The target is a nuclear transport factor 2 family protein from Alphaproteobacteria.

Target sequence: MTGQELVDRYFGGMRNRDVETLLSLFVEDAVMILPDGRELAGRDAIRAMYGQLFSMQAPSPTPRTVIASESGVATEIEARLDDGTSRRTANFFQTDEDGRIRRLSIYKRG

Starting nanobody, numbered sequentially along the chain: QVQLQESGGGLVQPGGSLRLSCAASGFTSGNYYLSWVRQAPGEGREWVSSIFAKTGATYYADSVKGRFTIARDNVKNTLYLLMDSLKSDDTAVYYCARTEVEGGIPIVTYWGQGTQVTVSS

Modelled complex:
Amino acid sequence: MTGQELVDRYFGGMRNRDVETLLSLFVEDAVMILPDGRELAGRDAIRAMYGQLFSMQAPSPTPRTVIASESGVATEIEARLDDGTSRRTANFFQTDEDGRIRRLSIYKRG
Amino acid sequence: QVQLQESGGGLVQPGGSLRLSCAASGFTSGNYYLSWVRQAPGEGREWVSSIFAKTGATYYADSVKGRFTIARDNVKNTLYLLMDSLKSDDTAVYYCARTEVEGGIPIVTYWGQGTQVTVSS
Repeated sequence: MTGQELVDRYFGGMRNRDVETLLSLFVEDAVMILPDGRELAGRDAIRAMYGQLFSMQAPSPTPRTVIASESGVATEIEARLDDGTSRRTANFFQTDEDGRIRRLSIYKRG
Repeated sequence: QVQLQESGGGLVQPGGSLRLSCAASGFTSGNYYLSWVRQAPGEGREWVSSIFAKTGATYYADSVKGRFTIARDNVKNTLYLLMDSLKSDDTAVYYCARTEVEGGIPIVTYWGQGTQVTVSS
């Protein structure tokens, strides 16, 4: 799976609120590092986080800049808020040899 | 500055009811959620319920739907969790939190100190 295919499937899963498609992109012992520094280790913790997010009906993020390599993907992300403003974060996807997410680090601006 | 302080926890029998309160100074209307999150002994934190500050829309975890009600009093700046039909599984420390969504991820920007709820016969 290429870096661009990963981005397309990840953000497609976010738009469709499809937890199983998202989880299929992660290895079993994958780790997410949230902007507040919390670590979510393993698919069960990651599943619970996306389940909460989709239950809260939050707006879907949009990737803007994508930089791909053999070992991962970096992307800038925009999420439009209900008041017409937008927020930006950066995702660093570190991938295994099959292109699945081993570690996802998320940083917020500001 | 935003400040969150919970109260109303206690010991209750199964089937009983409790109302938790969270004094939430410094909040106005906006694109954020006020949330209840709980942590049972030896477990990770579990999201319970949220209210979207701008619209008042409410959201619940499946484990509490139909039993718990989240509400906000904008005059008193107080968040409530009305808990009915309590079960032993509801025993936990309950935290009030401000939650924002950044990059499609729920982030807690402010945590309260927690209030203990114990459900036992």

All structures and binding effects here come from computation rather than experiment.

## Design 1: Y33G and T99S

Problem: The nanobody's Y33, in CDR1, rests against target M56, which T99 in CDR3 only grazes. What happens with Y33G and T99S together?

Solution: Predicted binding is weaker, and the starting design remains the current lead. No reliable pose emerges. Losing the ring against M56 is a plausible cause, but the two changes cannot be separated.

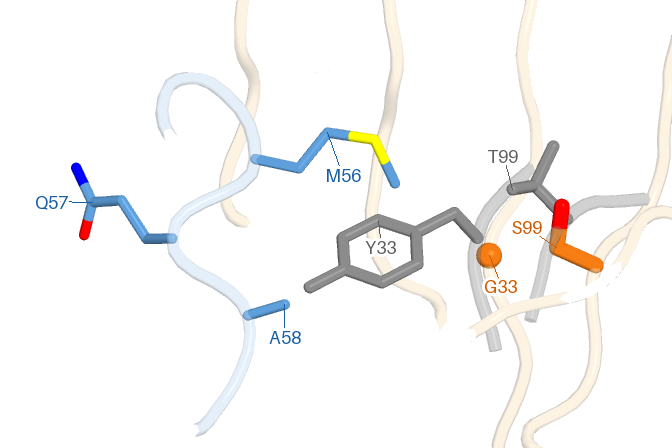
Y33G and T99S laid onto the earlier pose near target M56, Q57 and A58, with old side chains gray, new ones orange and target residues blue. In every panel, a dashed line is a polar contact in that particular model; only those that persist from model to model count as bonds in the text.

## Design 2: I107V

Problem: I107 in CDR3 lies against the target's loop residues P35 and D36. Does shortening it by one carbon, with I107V, matter?

Solution: Predicted binding is essentially unchanged, so the current lead keeps I107. Valine reaches the same two residues, suggesting that the extra carbon adds little.

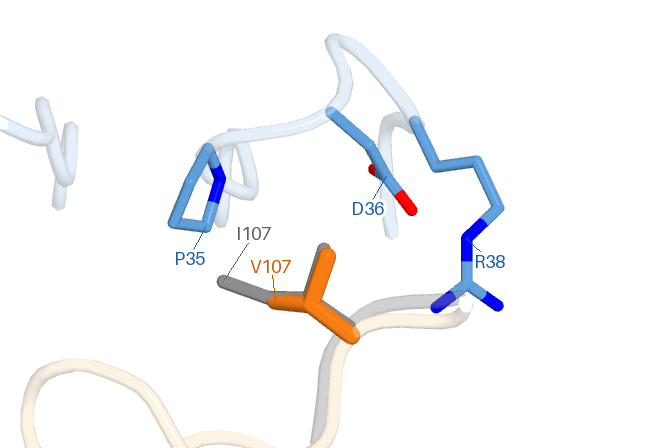
I107V beside target P35, D36 and R38.

## Design 3: I105V

Problem: I105 in CDR3 sits among the target's hydrophobic L34, M49 and I106. What does the same shortening, I105V, do here?

Solution: This design comes out ahead in the prediction and becomes the current lead. V105 keeps those partners and adds target P35, while binder E102 gains contact with target K108. The smaller side chain may let the loop settle more comfortably.

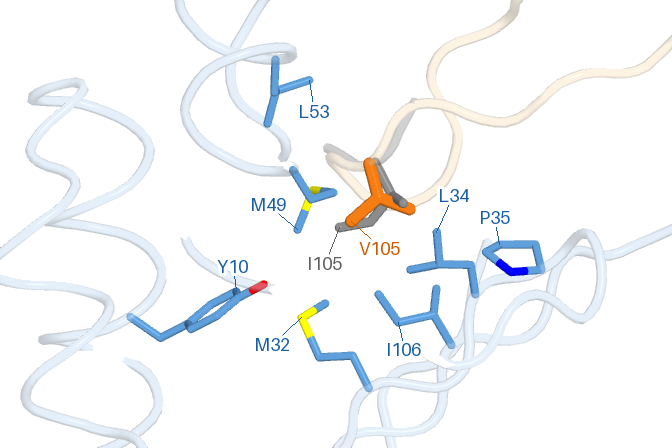
I105V among target L34, P35, M49 and I106.

## Design 4: V101Y

Problem: V101 in CDR3 touches target L53 and A58. How does V101Y, which introduces a large aromatic ring, fare?

Solution: Predicted binding is reduced, and V101 stays. The variant cannot be placed with confidence, so its contacts are unknown. Tyrosine may be too large for the space beside L53 and A58.

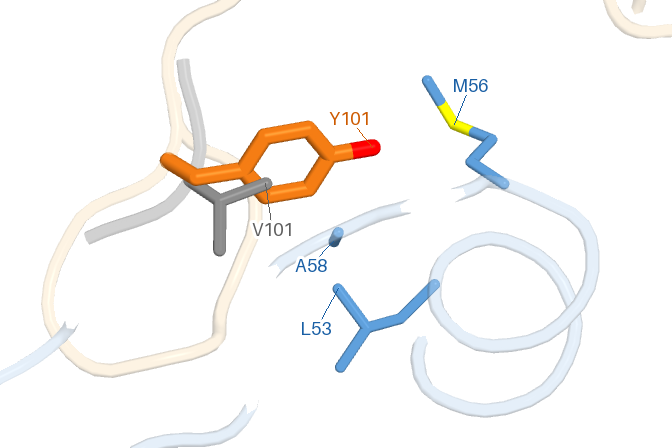
V101Y near target L53, M56 and A58.

## Design 5: Y59T

Problem: Y59 in CDR2 lies across target S55, M56 and Q57, where a helix gives way to a loop. What follows from Y59T?

Solution: The design is about level with the current lead in the prediction and is not carried forward. T59 touches only S55 but hydrogen-bonds to it. Binder W47 loses target S55 and M56, while binder Y33 bonds to the Q57 backbone, and binder V101 and E102 reach target M56 and T89, respectively. These gains and losses may cancel.

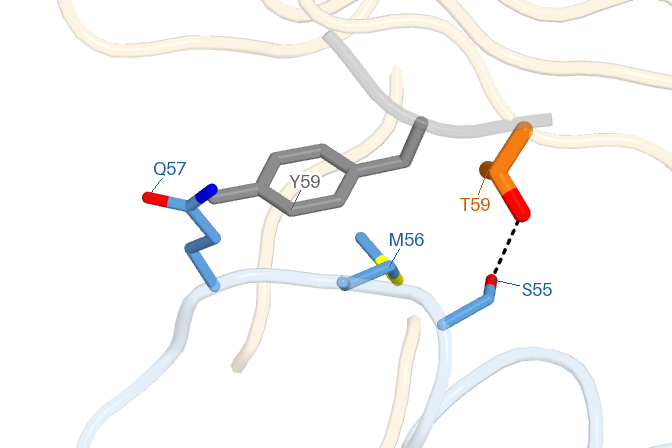
Y59T beside target S55, M56 and Q57.

## Design 6: G104K

Problem: G104 in CDR3 makes glancing contact with target M14, L53 and P61. What is the effect of adding a long, charged side chain through G104K?

Solution: Predicted binding is far weaker, so glycine is retained. There is no dependable pose to inspect. Lysine probably brings bulk and charge into a tight, nonpolar spot, and the loop may also need glycine's backbone freedom.

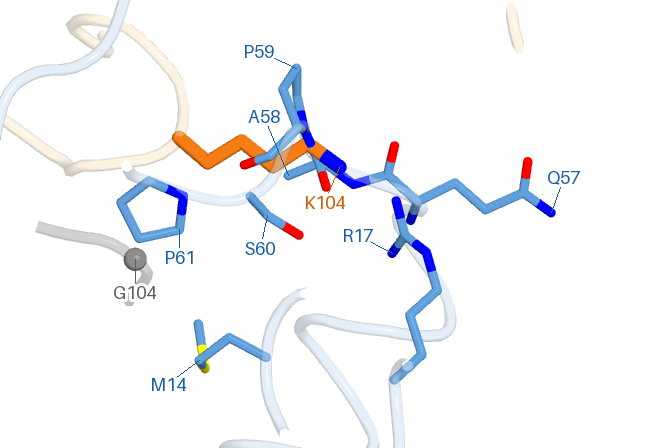
G104K laid onto the earlier pose near target M14, R17, P59 and P61.

## Design 7: I107Y

Problem: Binder I107 still meets target P35 and D36. How does I107Y, offering a ring and a hydroxyl, compare?

Solution: Predicted binding is improved, and I107Y joins I105V in the current lead. Y107 keeps both contacts and hydrogen-bonds to target K108. Binder P106 gains target M56 but loses a backbone hydrogen bond to target R38. Tyrosine seems to suit this site by covering the loop while reaching a polar partner.

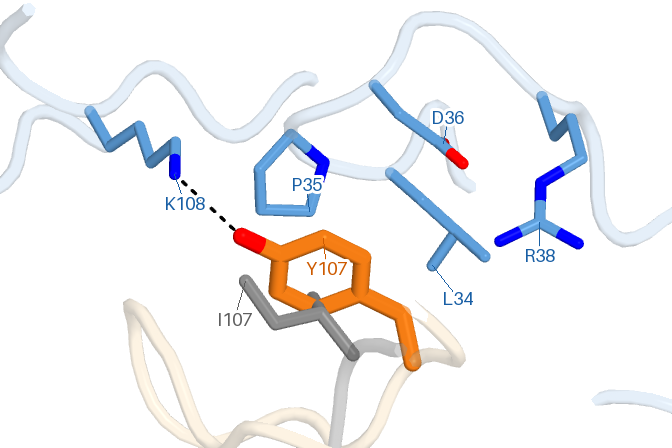
I107Y with target P35, D36, R38 and K108.

## Design 8: N31S

Problem: N31 in CDR1 leans on the target's strand residue L81. What does the shorter polar side chain of N31S do?

Solution: Predicted binding stays about the same, and the current lead keeps N31. Serine trades the L81 contact for a hydrogen bond to target D83. Binder P106 loses target M56, and binder Y107 loses its bond to target K108. The new bond may offset these losses.

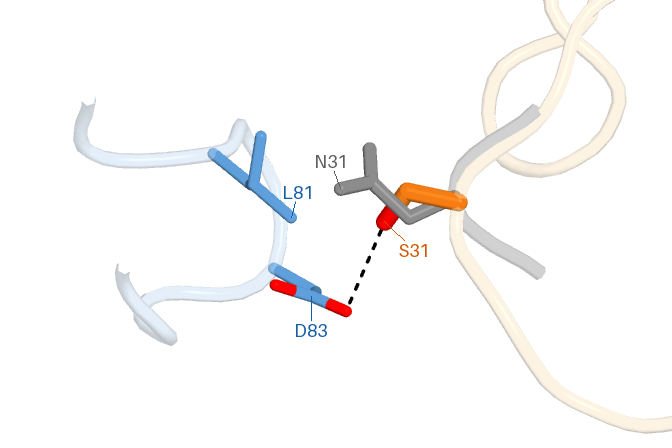
N31S near target L81 and D83.

## Design 9: Y33W

Problem: Binder Y33 sets its ring against target M56. What happens when Y33W enlarges that ring?

Solution: The design falls far behind in the prediction and is dropped. No trustworthy pose is obtained. An aromatic ring alone is evidently not enough, and tyrosine's size or hydroxyl may matter here.

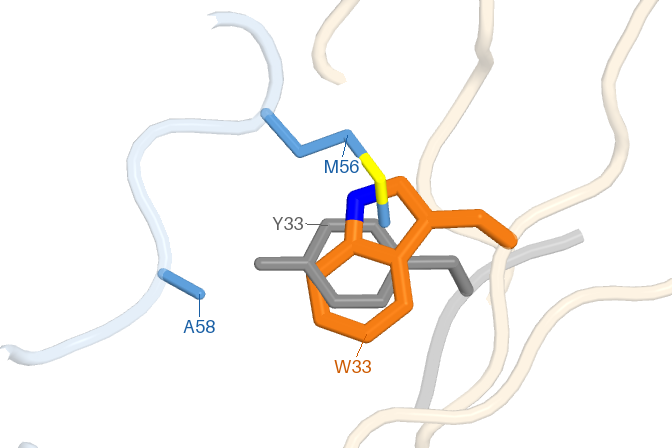
Y33W beside target M56 and A58.

## Design 10: Y59N

Problem: Binder Y59 spans target S55, M56 and Q57. How does a small amide, introduced by Y59N, serve in its place?

Solution: Predicted binding is greatly reduced, so Y59 stays. N59 retains S55 and M56 but loses Q57, and binder E102 gains target T89. The contacts do not explain so large a drop, since threonine also loses Q57 and is tolerated.

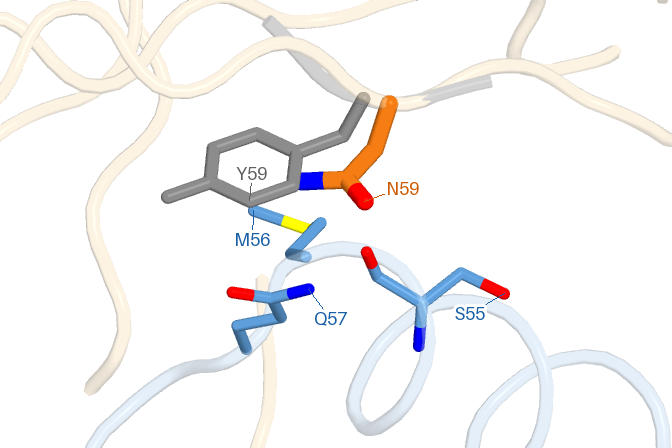
Y59N alongside target S55, M56 and Q57.

## Design 11: Y33I and V108Y

Problem: Binder Y33 contacts target M56, while V108 in CDR3 brushes target D36 and R38. What results from combining Y33I with V108Y?

Solution: Predicted binding is much weaker, and neither change is kept. The complex cannot be modelled reliably. The result fits a preference for tyrosine at binder position 33, but the added bulk at 108 could also be responsible.

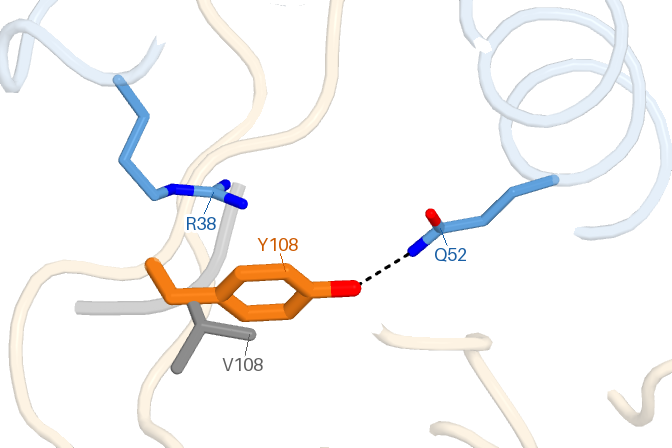
V108Y near target R38 and Q52.

## Design 12: T99I

Problem: Binder T99 only skims the target's helix residues Q52 and M56. Does making it nonpolar, with T99I, have an effect?

Solution: Predicted binding is stronger, and T99I enters the current lead. I99 still only skims those residues, but binder E102 gains target T89 and binder V105 gains target M32. The benefit may be indirect, through the shape of CDR3.

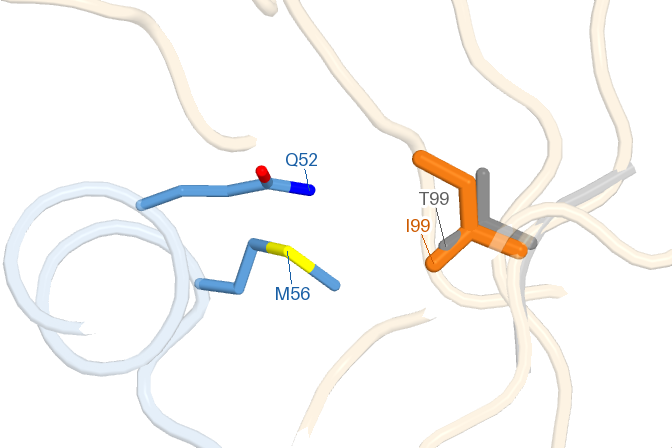
T99I near target Q52 and M56.

## Design 13: V101L

Problem: Binder V101 nestles against target L53 and A58. What does V101L, one carbon larger and still hydrophobic, do?

Solution: It comes out far behind in the prediction, so valine remains. Leucine touches the same residues, but binder K54, Y59 and G103 lose interactions with target D82, S55 and N91, respectively. Binder N31 gains a hydrogen bond to target D83, and binder E100 a salt bridge to target R87. Together with V101Y, this suggests that extra bulk here disturbs the wider fit.

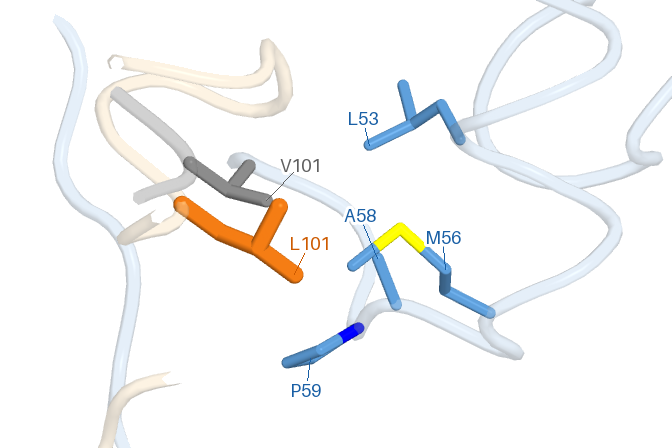
V101L among target L53, M56, A58 and P59.

## Design 14: F52R and K54S

Problem: In CDR2, F52 has no lasting target contact, and K54 lies against the target's loop residue D82. What comes of pairing F52R with K54S?

Solution: The pair improves predicted binding and is carried into the current lead. Both new residues touch D82, R52 with a salt bridge and S54 with a hydrogen bond, although the contacts gained in design 12 disappear. Better pairing with the acidic side chain is the likely reason, but neither change can be credited alone.

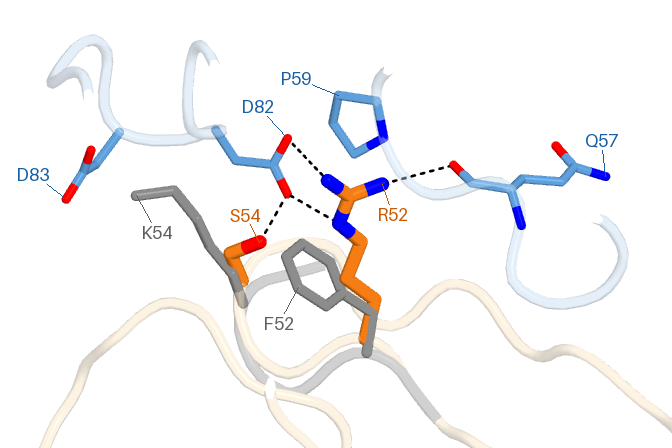
F52R and K54S with target Q57, P59, D82 and D83.

## Design 15: I99T

Problem: Binder I99 has only faint contact with target Q52 and M56. What happens if I99T restores threonine in the present setting?

Solution: Predicted binding is weaker, so I99 stays. Threonine makes the same faint contacts, and binder Y107 regains its hydrogen bond to target K108. The contacts do not account for the result, but it agrees with design 12, suggesting that isoleucine supports the loop.

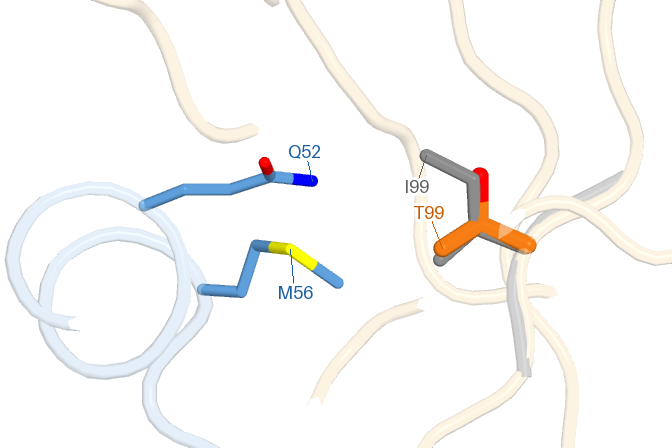
I99T beside target Q52 and M56.

## Design 16: Y59T and E102Y

Problem: Binder Y59 covers target S55, M56 and Q57. E102 in CDR3 touches target R87 and K108, forming a salt bridge with R87. How do Y59T and E102Y fare together?

Solution: The design comes out behind in the prediction and is set aside. T59 keeps M56 and Q57, while Y102 touches target P35, R87, T89 and K108 without the salt bridge. Among other shifts, binder Y33 loses a hydrogen bond to the M56 backbone. Since Y59T alone is neutral in an earlier setting, the lost charge is the likelier cause, though E102Y is not tested separately.

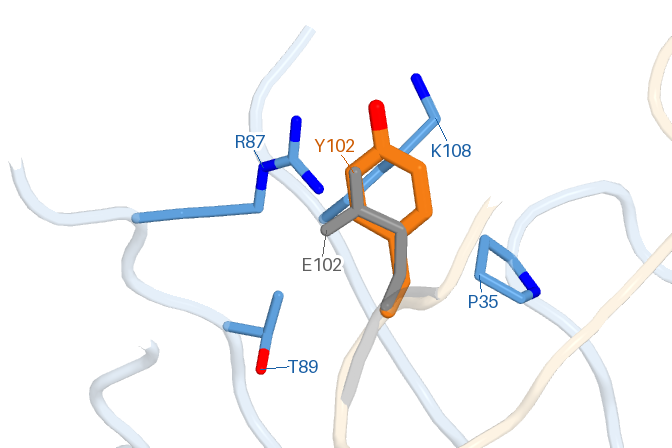
E102Y among target P35, R87, T89 and K108.

## Design 17: S54R and Y107D

Problem: Binder S54 hydrogen-bonds to target D82, and binder Y107 rests on target P35, D36 and K108. What do two new charges, S54R and Y107D, bring?

Solution: Predicted binding is reduced, and the current lead stands. R54 forms a salt bridge with D82, and D107 forms one with K108. D107 also bonds to the D36 backbone but sits near that residue's negative charge, while binder R52 and E102 lose packing against target D82 and R87, respectively. Repulsion, the missing ring or competition between the arginines may outweigh the new bridges, but the two changes cannot be judged separately.

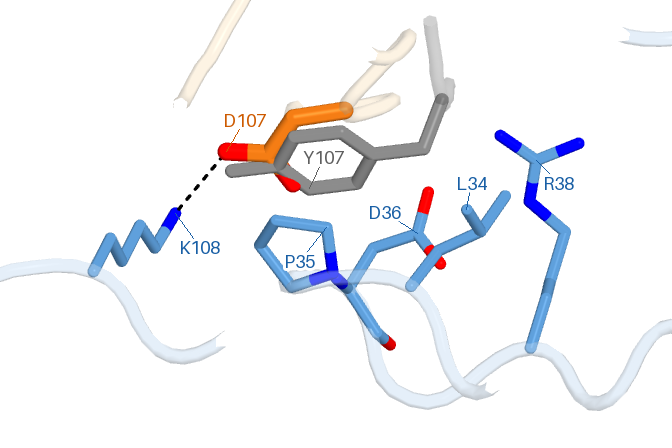
Y107D near target P35, D36, R38 and K108.

## What the predictions favor

The best overall is design 14, carrying F52R, K54S, T99I, I105V and I107Y. Its predicted binding is far stronger than the starting design's, and its interface is modelled with confidence.

Final sequence: QVQLQESGGGLVQPGGSLRLSCAASGFTSGNYYLSWVRQAPGEGREWVSSIRASTGATYYADSVKGRFTIARDNVKNTLYLLMDSLKSDDTAVYYCARIEVEGGVPYVTYWGQGTQVTVSS

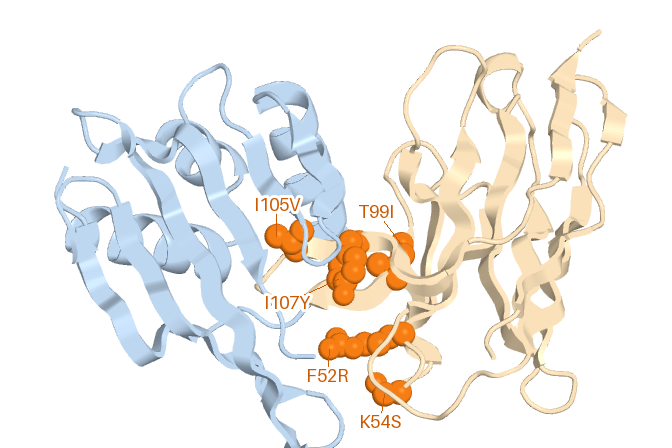
The whole final complex, with the target pale blue, the binder pale orange and side chains that differ from the start as orange spheres.

The predictions favor a compact CDR3 against the target's hydrophobic surface: V101 on target L53 and A58, V105 on target M49 and I106, and P106 along the helix. The backbone of binder G103 bonds to target T89 and N91. Around this core, they favor isoleucine at binder position 99, tyrosine at 107 and probably glutamate at 102, facing target R87.

Outside CDR3, binder Y33, W47 and Y59 gather around target M56, while binder R52 and S54 together offer a positive charge and a hydroxyl to target D82. Serine is tolerated at binder position 31, as is threonine at 59.

On the binder, the predictions argue against larger side chains at 101, lysine in place of G104, tryptophan at 33 and asparagine at 59. Less certainly, because the evidence comes from paired changes, they also disfavor removing the ring at 33, losing the charge at 102 and placing an acid at 107 beside target D36.